The target is a signal transduction histidine kinase dimerisation/phosphoacceptor domain-containing protein from Chloroflexota.

Target sequence, possibly a single domain: MPDRTREEWQQRFQEAPDEELIRLLVHDLRGPLTGLISATRLLSTEQTNAEQIRELGQILHRAAHNMELILEAVLEQDRSRRSHLPDDHA

Starting nanobody, numbered sequentially along the chain: QVQLQQSGGGLVQAGGSLRLSCAASGRSVSYLVFGWFRQAPGKEREFVGGIRWKDALTTYADSVRGRFTISRDDAKATVYLQMNSLKPEDTAVYYCATYLDLYIGTEPEDYDIWGQGTQVTVSS

Folding the sequences together gives this model.
């Protein structure tokens, strides 16, 4: 099941204008958040068999993993903007 | 594990209609999202619309909203794309795709199983 890689998330946020970073973050988190809310609600409110639990678990894991990668990409972009040149010879 | 078999397509005059079909087999479809994408020559695949199987929630790209309708047939595990008021710029290879989720993704990278594609050509 293909998902964006860590590098693809990083590139997406590197290419965004700085004034758009929060808007893009909010936009990109909506999919994973929808998956989390929907899957946990079904687990809480419907009878599910073992195969259904496995499928909902896969949805939950992918959502959590994508959120982790998105947050890492935003933090890396923030760190990159603050980076300083190494003082190798001082 | 899921297999998608597309059917429909062909040549139609501007203003005409076509219906595309995408039949799913090989596993339960309950927690699948289905998307329709299209790719014109020299362009990237673009999202046309999608449906969440669990509750039939649909969403559409702005360029097709009001002209295209997505529906499902539970008994046949089949998704349809009804295309009305077709324009020459709708000419493309149309793909159905699916993935396990409860969110209708709009990017090709969200989908992991793809149908074989069918050509739709709209003449002026």
């Amino acid at each position: 099941m293909p998902d964006r890689t860590r590098e693809e998330w990083q590139q997406r946020f590197q290419e965004a204008p700085d004034e758009e970073l929060i808007r893009l973050l909010v936009h990109d988190l909506r999919g994973p958040l929808t998956g989390l809310i929907s899957a946990t609600r079904l687990l809480s409110t419907e009878q599910t068999n073992a195969e259904q639990i496995r499928e909902l678990g896969q949805i939950l894991h992918r959502a959590a993993h994508n959120m982790e990668l998105i947050l890492e990409a935003v933090l890396e972009q923030d760190r990159s903007r603050r980076s300083h040149l190494p003082d190798d010879h001082a | 594990q899921v297999q998608l078999q597309q059917s429909g397509g062909g040549l139609v005059q501007a203003g005409g209609s076509l219906r595309l079909s995408c039949a799913a087999s090989g596993r339960s479809v309950s927690y699948l999202v289905f998307g329709w994408f299209r790719q014109a020559p020299g362009k990237e695949r673009e999202f046309v619309g999608g449906i969440r199987w669990k509750d039939a929630l649909t969403t559409y790209a702005d360029s097709v909203r009001g002209r295209f309708t997505i529906s499902r047939d539970d008994a046949k595990a089949t998704v349809y794309l009804q295309m009305n008021s077709l324009k020459p710029e709708d000419t493309a290879v149309y793909y159905c795709a699916t993935y396990l989720d409860l969110y209708i993704g709009t990017e090709p990278e969200d989908y992991d199983i793809w149908g074989q594609g069918t050509q739709v050509t709209v003449s002026s």

All structures here are computed, and every change in binding reflects a prediction model's score for the interface rather than a measurement.

## Mutant 1

Tyr31→Val + Tyr103→Lys gave a far poorer predicted binder than the parent (the best design so far, here the starting nanobody). In the parent, Tyr31 of CDR1 lay against the target's Leu42, Gln52, Glu55 and Leu56, while Tyr103 of CDR3 covered its Gly31 and Thr34. The mutant could not be placed reliably. Both substitutions removed a broad ring from a helical surface, and either could have been responsible.

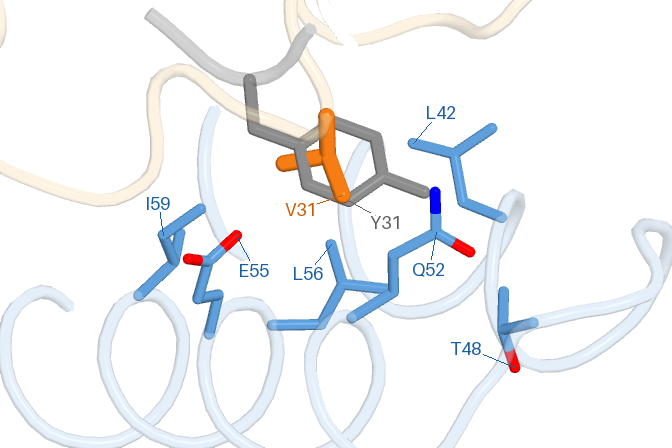
Tyr31→Val near target Leu42, Gln52, Glu55 and Leu56, with the old side chain gray, the new one orange and target residues blue. Each close-up shows one of several predicted models, with close polar atoms joined by dashes; a bond that most other predictions lack is treated as absent in the text.

## Mutant 2

Tyr99→Ser + Leu100→Tyr, both in CDR3, sharply decreased predicted affinity. Leu100 had nestled against the target's Glu55, Gln58 and Ile59 and made a backbone hydrogen bond to Arg62, whereas Tyr100 only grazed Ile59 and Arg62. Position 99 had little contact in either form. Lost leucine packing is a plausible cause, and a new hydrogen bond from binder Arg52 to target Ser38 did not compensate.

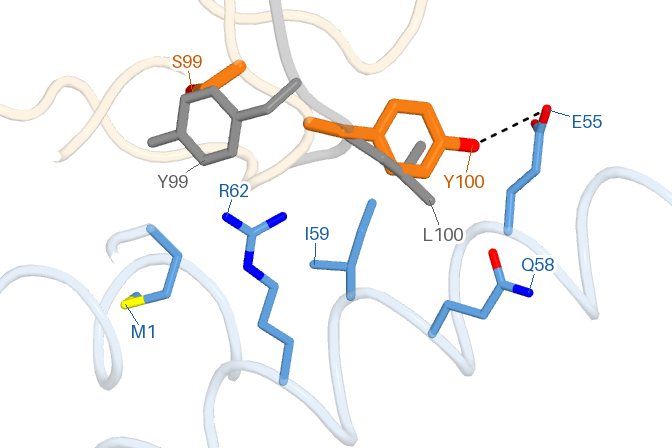
Tyr99→Ser + Leu100→Tyr near target Glu55, Gln58, Ile59 and Arg62.

## Mutant 3

Tyr31→Ile + Leu102→Phe was far inferior by the score. The parent's Leu102, in CDR3, rested on a largely nonpolar patch formed by the target's Ser38, Ala39, Leu42 and Ile59. No dependable binding arrangement emerged for the mutant. Phenylalanine may have crowded that patch, or isoleucine may have lacked the reach of Tyr31.

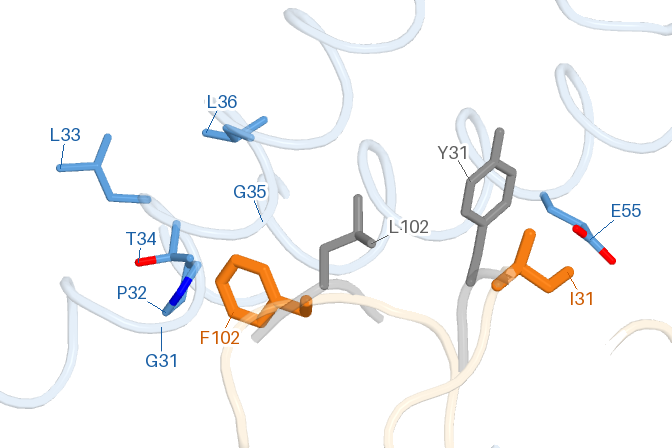
Tyr31→Ile + Leu102→Phe laid onto the parent's pose, near target Gly31, Thr34, Gly35 and Glu55.

## Mutant 4

Tyr31→Thr alone was predicted to destabilize the complex greatly. Threonine formed a hydrogen bond to the target's Glu55 but gave up the ring's packing on that residue and on Leu42, Gln52 and Leu56. A small polar contact apparently could not replace a broad packed surface.

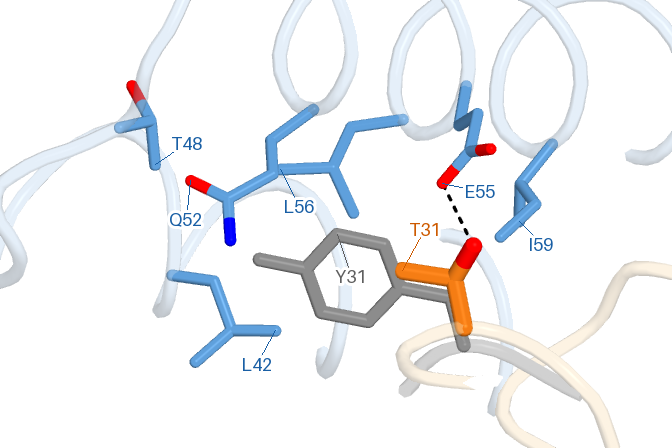
Tyr31→Thr near target Leu42, Gln52, Glu55 and Leu56.

## Mutant 5

With Leu102→Pro, the nanobody was predicted to bind much more weakly, and its position on the target became uncertain. Proline folds back onto its own backbone, so it probably could not fill the space leucine had occupied beside target Ala39, Leu42 and Ile59. It may also have distorted CDR3.

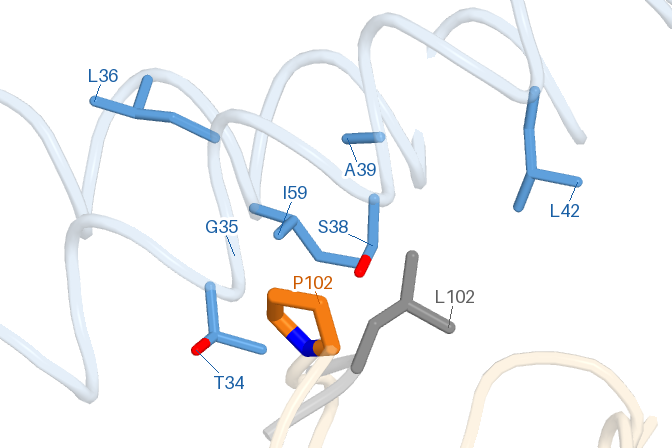
Leu102→Pro laid onto the parent's pose, near target Ser38, Ala39, Leu42 and Ile59.

## Mutant 6

Arg27→Phe, in CDR1, produced a much poorer predicted binder. Arginine had formed a salt bridge with Glu55 on a target helix, which phenylalanine cannot do. The mutant had no convincing bound structure, suggesting that this charge pair helped to position the nanobody.

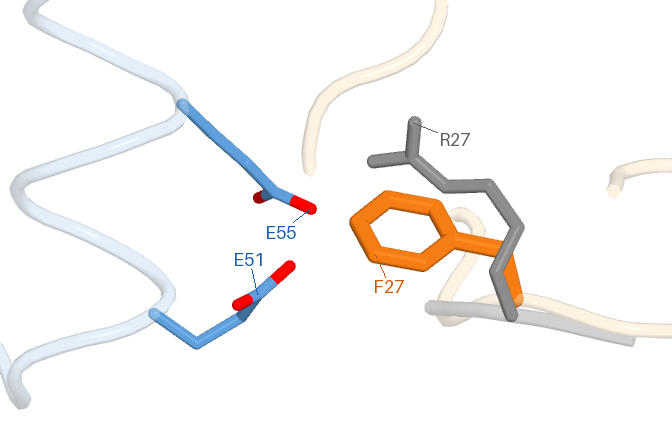
Arg27→Phe laid onto the parent's pose, near target Glu51 and Glu55.

## Mutant 7

Predicted affinity decreased steeply with Asp101→Trp in CDR3. Tryptophan exchanged a salt bridge to the target's Arg62 for packing against Met1, Gly35, Ile59, Arg62 and Ala63. Meanwhile, binder Tyr103 lost its contact with target Gly31. The bulky ring may have unsettled its neighbors, so wider contact at one position did not improve the whole.

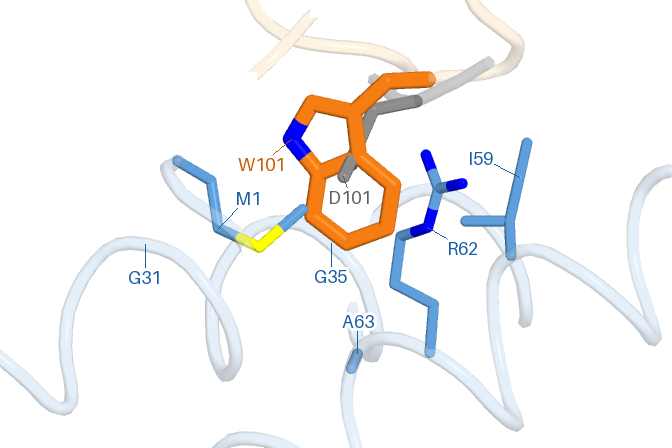
Asp101→Trp near target Met1, Gly35, Ile59, Arg62 and Ala63.

## Mutant 8

Asp101→Asn + Glu109→Arg, both in CDR3, was predicted to bind more tightly and became the new parent. Glu109 had scarcely reached the target's Pro2. Arg109 formed a salt bridge with Glu8, hydrogen-bonded to the Pro2 backbone and lay against Met1 and Arg4, despite sharing the latter's positive charge.

Asn101 only brushed target Gly35, Ile59 and Arg62, but binder Asp112 took over the salt bridge to Arg62. Binder Tyr111 gained a backbone hydrogen bond with target Met1, while Leu100 lost its bond to Arg62. Closer engagement of the target's N-terminal region may explain the gain, although neither substitution was tested alone.

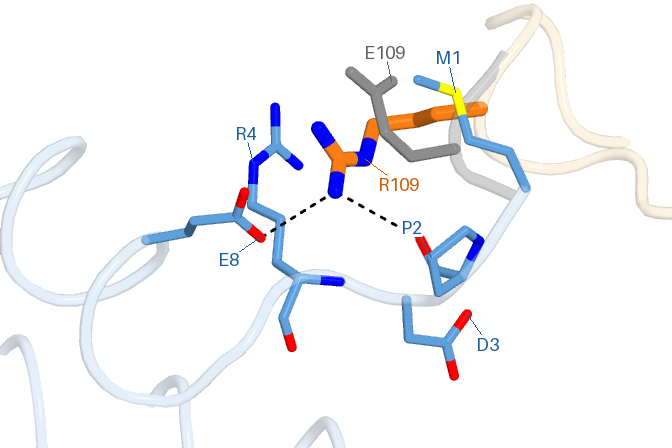
Glu109→Arg near target Met1, Pro2, Arg4 and Glu8.

## Mutant 9

Arg27→Tyr + Leu100→Phe left the nanobody far inferior to its new parent by the score. The substitutions removed the charge that paired with target Glu55 and put a rigid ring where leucine had fitted against Glu55, Gln58 and Ile59. With no trustworthy model of the complex, their effects could not be separated.

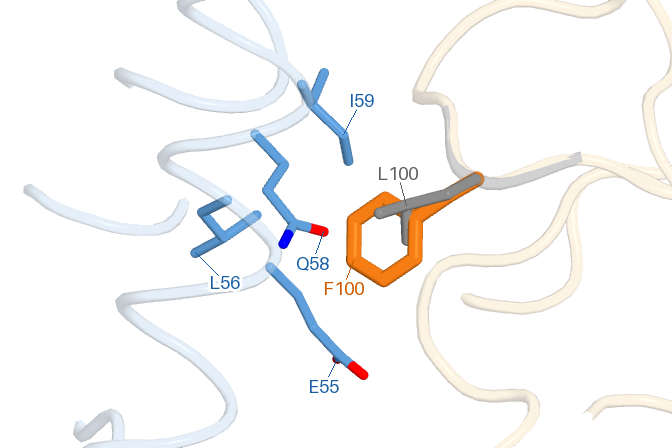
Leu100→Phe laid onto the parent's pose, near target Glu55, Gln58 and Ile59.

## Mutant 10

Tyr31→Phe + Tyr111→Ile was predicted to destabilize the complex severely. Phe31 retained the tyrosine's packing partners. In CDR3, however, Ile111 lost the backbone hydrogen bond to target Met1 and only skimmed Pro2, and binder Arg109 also left Met1. Binder Asp110 came close to the like-charged target Asp3. Although binder Leu100 regained its bond to Arg62 and Asp112 packed against Pro2, the contacts suggested an unfavorable rearrangement of CDR3.

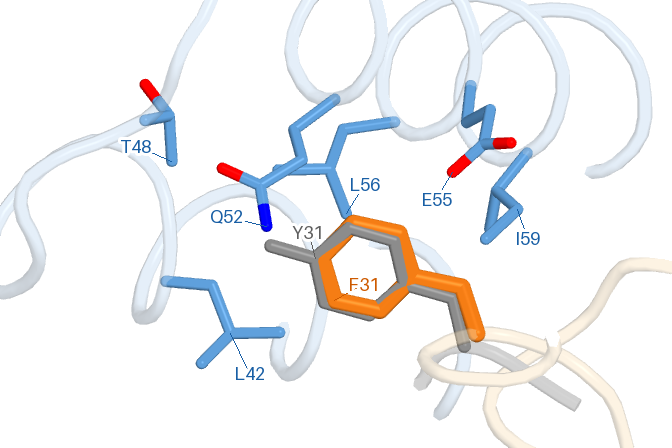
Tyr31→Phe near target Leu42, Gln52, Glu55 and Leu56.

## Mutant 11

Tyr31→Phe + Lys54→Ser left predicted affinity essentially unchanged, and the parent was retained. Phe31 again preserved the ring's contacts. Lys54, in CDR2, had lain against the target's Leu42 and paired with Glu46 in a loop, whereas serine made no lasting contact. A salt bridge from binder Glu107 to target Arg4 also disappeared. Both charge pairs seemed dispensable here, perhaps because exposed salt bridges compete with water.

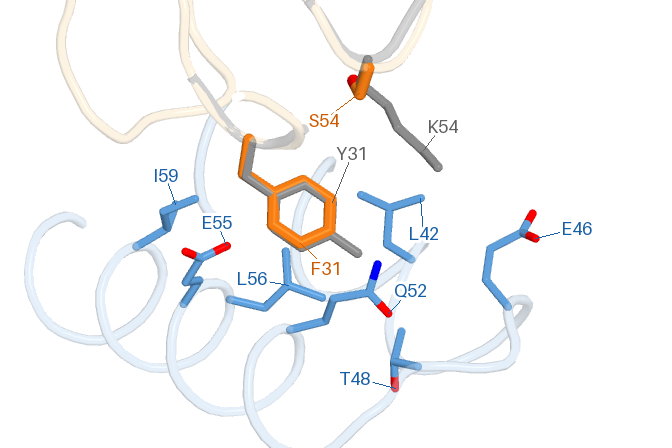
Tyr31→Phe + Lys54→Ser near target Leu42, Glu46, Gln52, Glu55 and Leu56.

## Mutant 12

The Asn101→Tyr + Arg109→Tyr mutant was predicted to bind far more weakly. Tyr101 packed against the target's Ile59, Arg62 and Ala63. Tyr109 packed against and hydrogen-bonded to Arg4, but lacked arginine's links to Met1, Pro2 and Glu8, and the bridge from binder Glu107 to Arg4 was lost. Either the missing charge at 109 or the bulk at 101, recalling the earlier tryptophan, could have contributed.

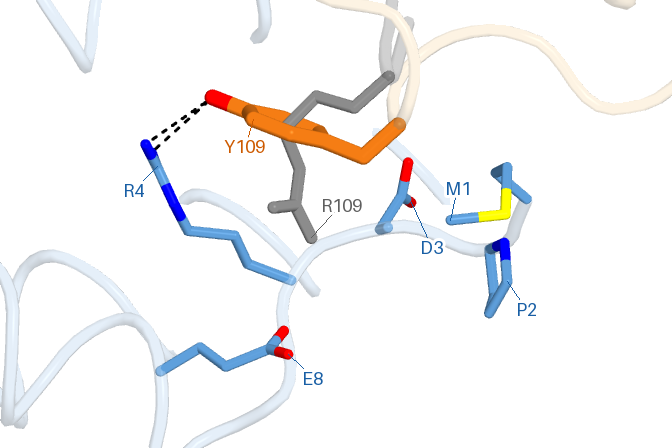
Arg109→Tyr near target Met1, Pro2, Arg4 and Glu8.

## Mutant 13

Tyr31→Met + Asn101→Gln yielded a poorer predicted binder. Methionine reached the same target residues as tyrosine, while glutamine stayed in light contact with Gly35 and Ile59 and no longer touched Arg62. These small differences do not readily explain the decline, though a flexible methionine may pack less firmly than a ring.

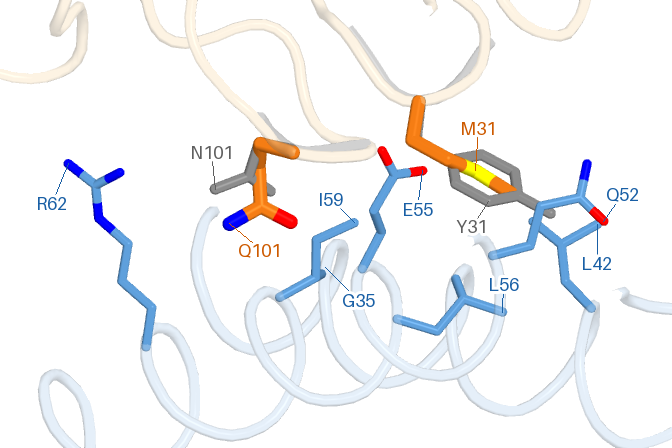
Tyr31→Met + Asn101→Gln near target Gly35, Leu42, Glu55, Ile59 and Arg62.

## Mutant 14

Arg27→Tyr on its own greatly decreased predicted affinity. As with phenylalanine at this position, no reliable complex was obtained. A hydroxyl group apparently could not stand in for the positive charge facing target Glu55. This substitution could also account for the result of mutant 9, leaving the effect of Leu100→Phe unknown.

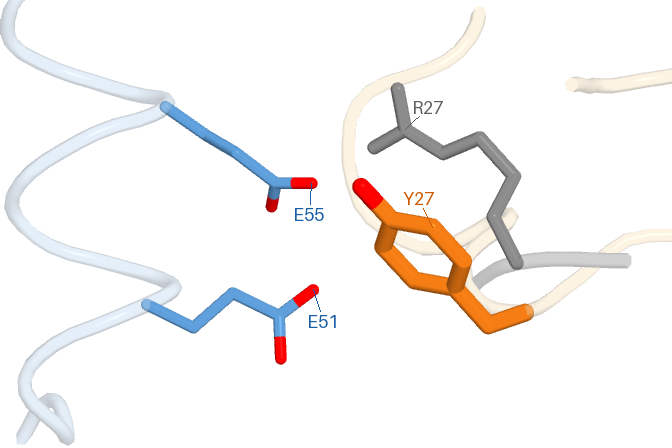
Arg27→Tyr near target Glu51 and Glu55.

## Mutant 15

By the score, Leu102→Phe + Tyr103→Leu was greatly inferior. The pair reversed the order of aliphatic and aromatic side chains over the target helix running from Gly31 to Leu42, and the binding arrangement became uncertain. Both positions remained hydrophobic, which suggests that shape mattered at one or both.

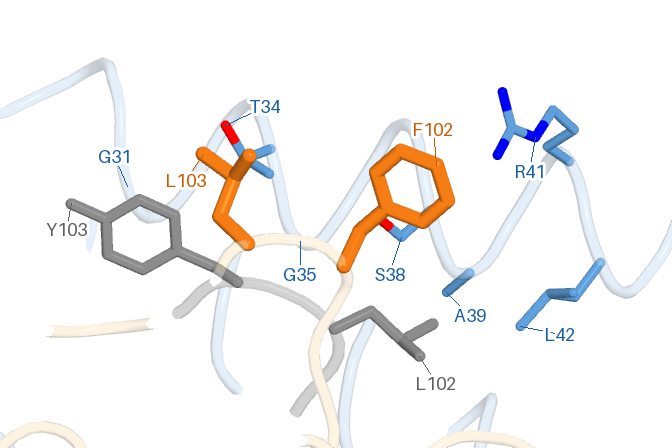
Leu102→Phe + Tyr103→Leu near target Gly31, Thr34, Ser38, Ala39 and Leu42.

## Mutant 16

Tyr31→Phe alone was about equal to the parent by the score and was not carried forward. The ring still covered target Leu42, Gln52, Glu55 and Leu56, so the hydroxyl appeared unnecessary. This result pointed to Tyr111→Ile as the likely liability in mutant 10 and supported a near-neutral effect for Lys54→Ser in mutant 11.

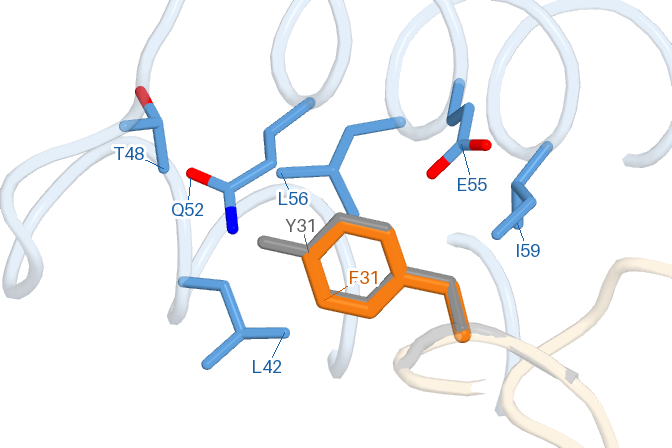
Tyr31→Phe near target Leu42, Gln52, Glu55 and Leu56.

## Mutant 17

Asp110→Gln, in CDR3, was predicted to stabilize the complex, and this mutant became the parent. Aspartate had made only glancing contact with the target's Arg62. Glutamine packed against and hydrogen-bonded to Asp3, in the target's N-terminal loop, and formed a backbone hydrogen bond with Arg62. A longer, neutral amide probably suited the acidic Asp3 better than another carboxylate did. Binder Arg109 and Tyr111 both lost their contacts with target Met1, so these were apparently not essential.

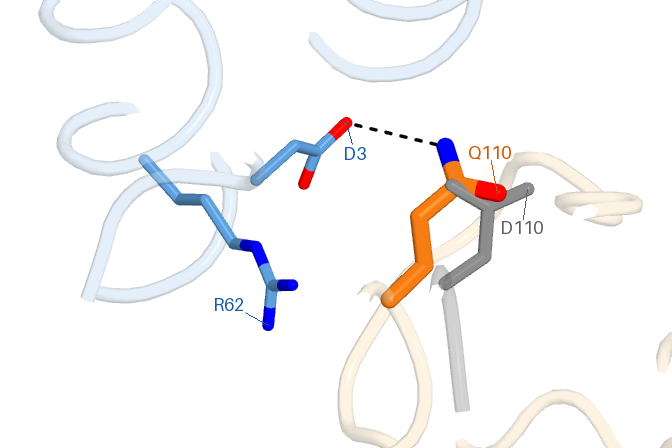
Asp110→Gln near target Asp3 and Arg62.

## Mutant 18

Tyr103→Thr made a much poorer predicted binder. Tyrosine had lain over the target's Gly31 and Thr34, but threonine hardly reached Thr34 and Gly35, and binder Tyr31 also lost its packing on target Leu42. Glycine leaves a flat opening on a helix, which a ring can probably cover better than a short, branched side chain.

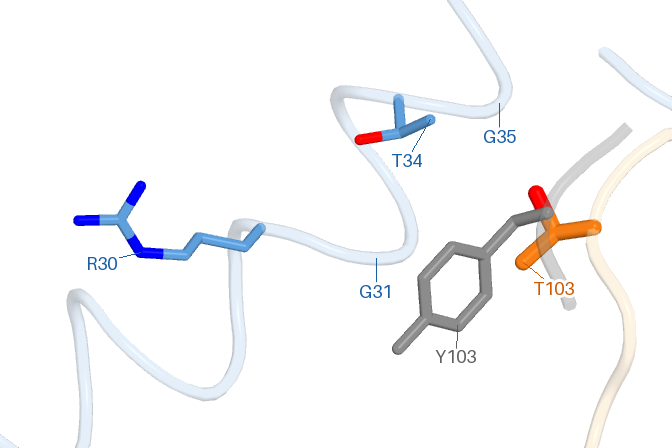
Tyr103→Thr near target Gly31, Thr34 and Gly35.

## The final design and the target's preferences

Mutant 17, carrying Asp101→Asn + Glu109→Arg + Asp110→Gln, was the best design overall. It was a better predicted binder than the starting nanobody, and its interface was modelled with confidence.

Final sequence: QVQLQQSGGGLVQAGGSLRLSCAASGRSVSYLVFGWFRQAPGKEREFVGGIRWKDALTTYADSVRGRFTISRDDAKATVYLQMNSLKPEDTAVYYCATYLNLYIGTEPRQYDIWGQGTQVTVSS

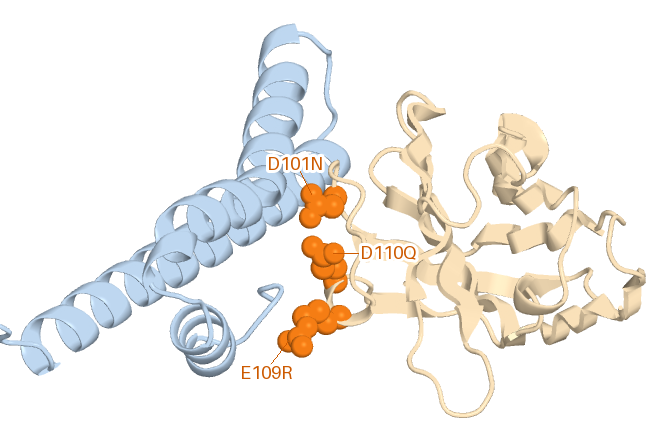
The final complex, with the target pale blue, the binder pale orange and the side chains that differ from the start as orange spheres.

Against the target's helices, the predictions favor keeping the original side chains. Binder position 27 calls for a positive charge facing Glu55, and position 31 for tyrosine or phenylalanine across Leu42, Gln52, Glu55 and Leu56. Leucine is preferred at 102, beside Ala39, Leu42 and Ile59, and tyrosine at 103, over Gly31 and Thr34. Leucine at 100 also seems worth keeping, though it was changed only in pairs. Lys54 appears replaceable.

Toward the target's N-terminus and Arg62, the predictions favor complementary polar groups on CDR3. These are arginine at 109 facing Glu8, introduced together with a small asparagine at 101, and glutamine at 110 facing Asp3. Asp112 supplies the charge partner for Arg62, and tyrosine is probably best retained at 111.

The predictions disfavor aromatic residues at 27 and 101, short side chains at 31 and 103, and proline at 102. Added bulk should be treated with caution, since on this target it can create new contacts while lowering predicted affinity.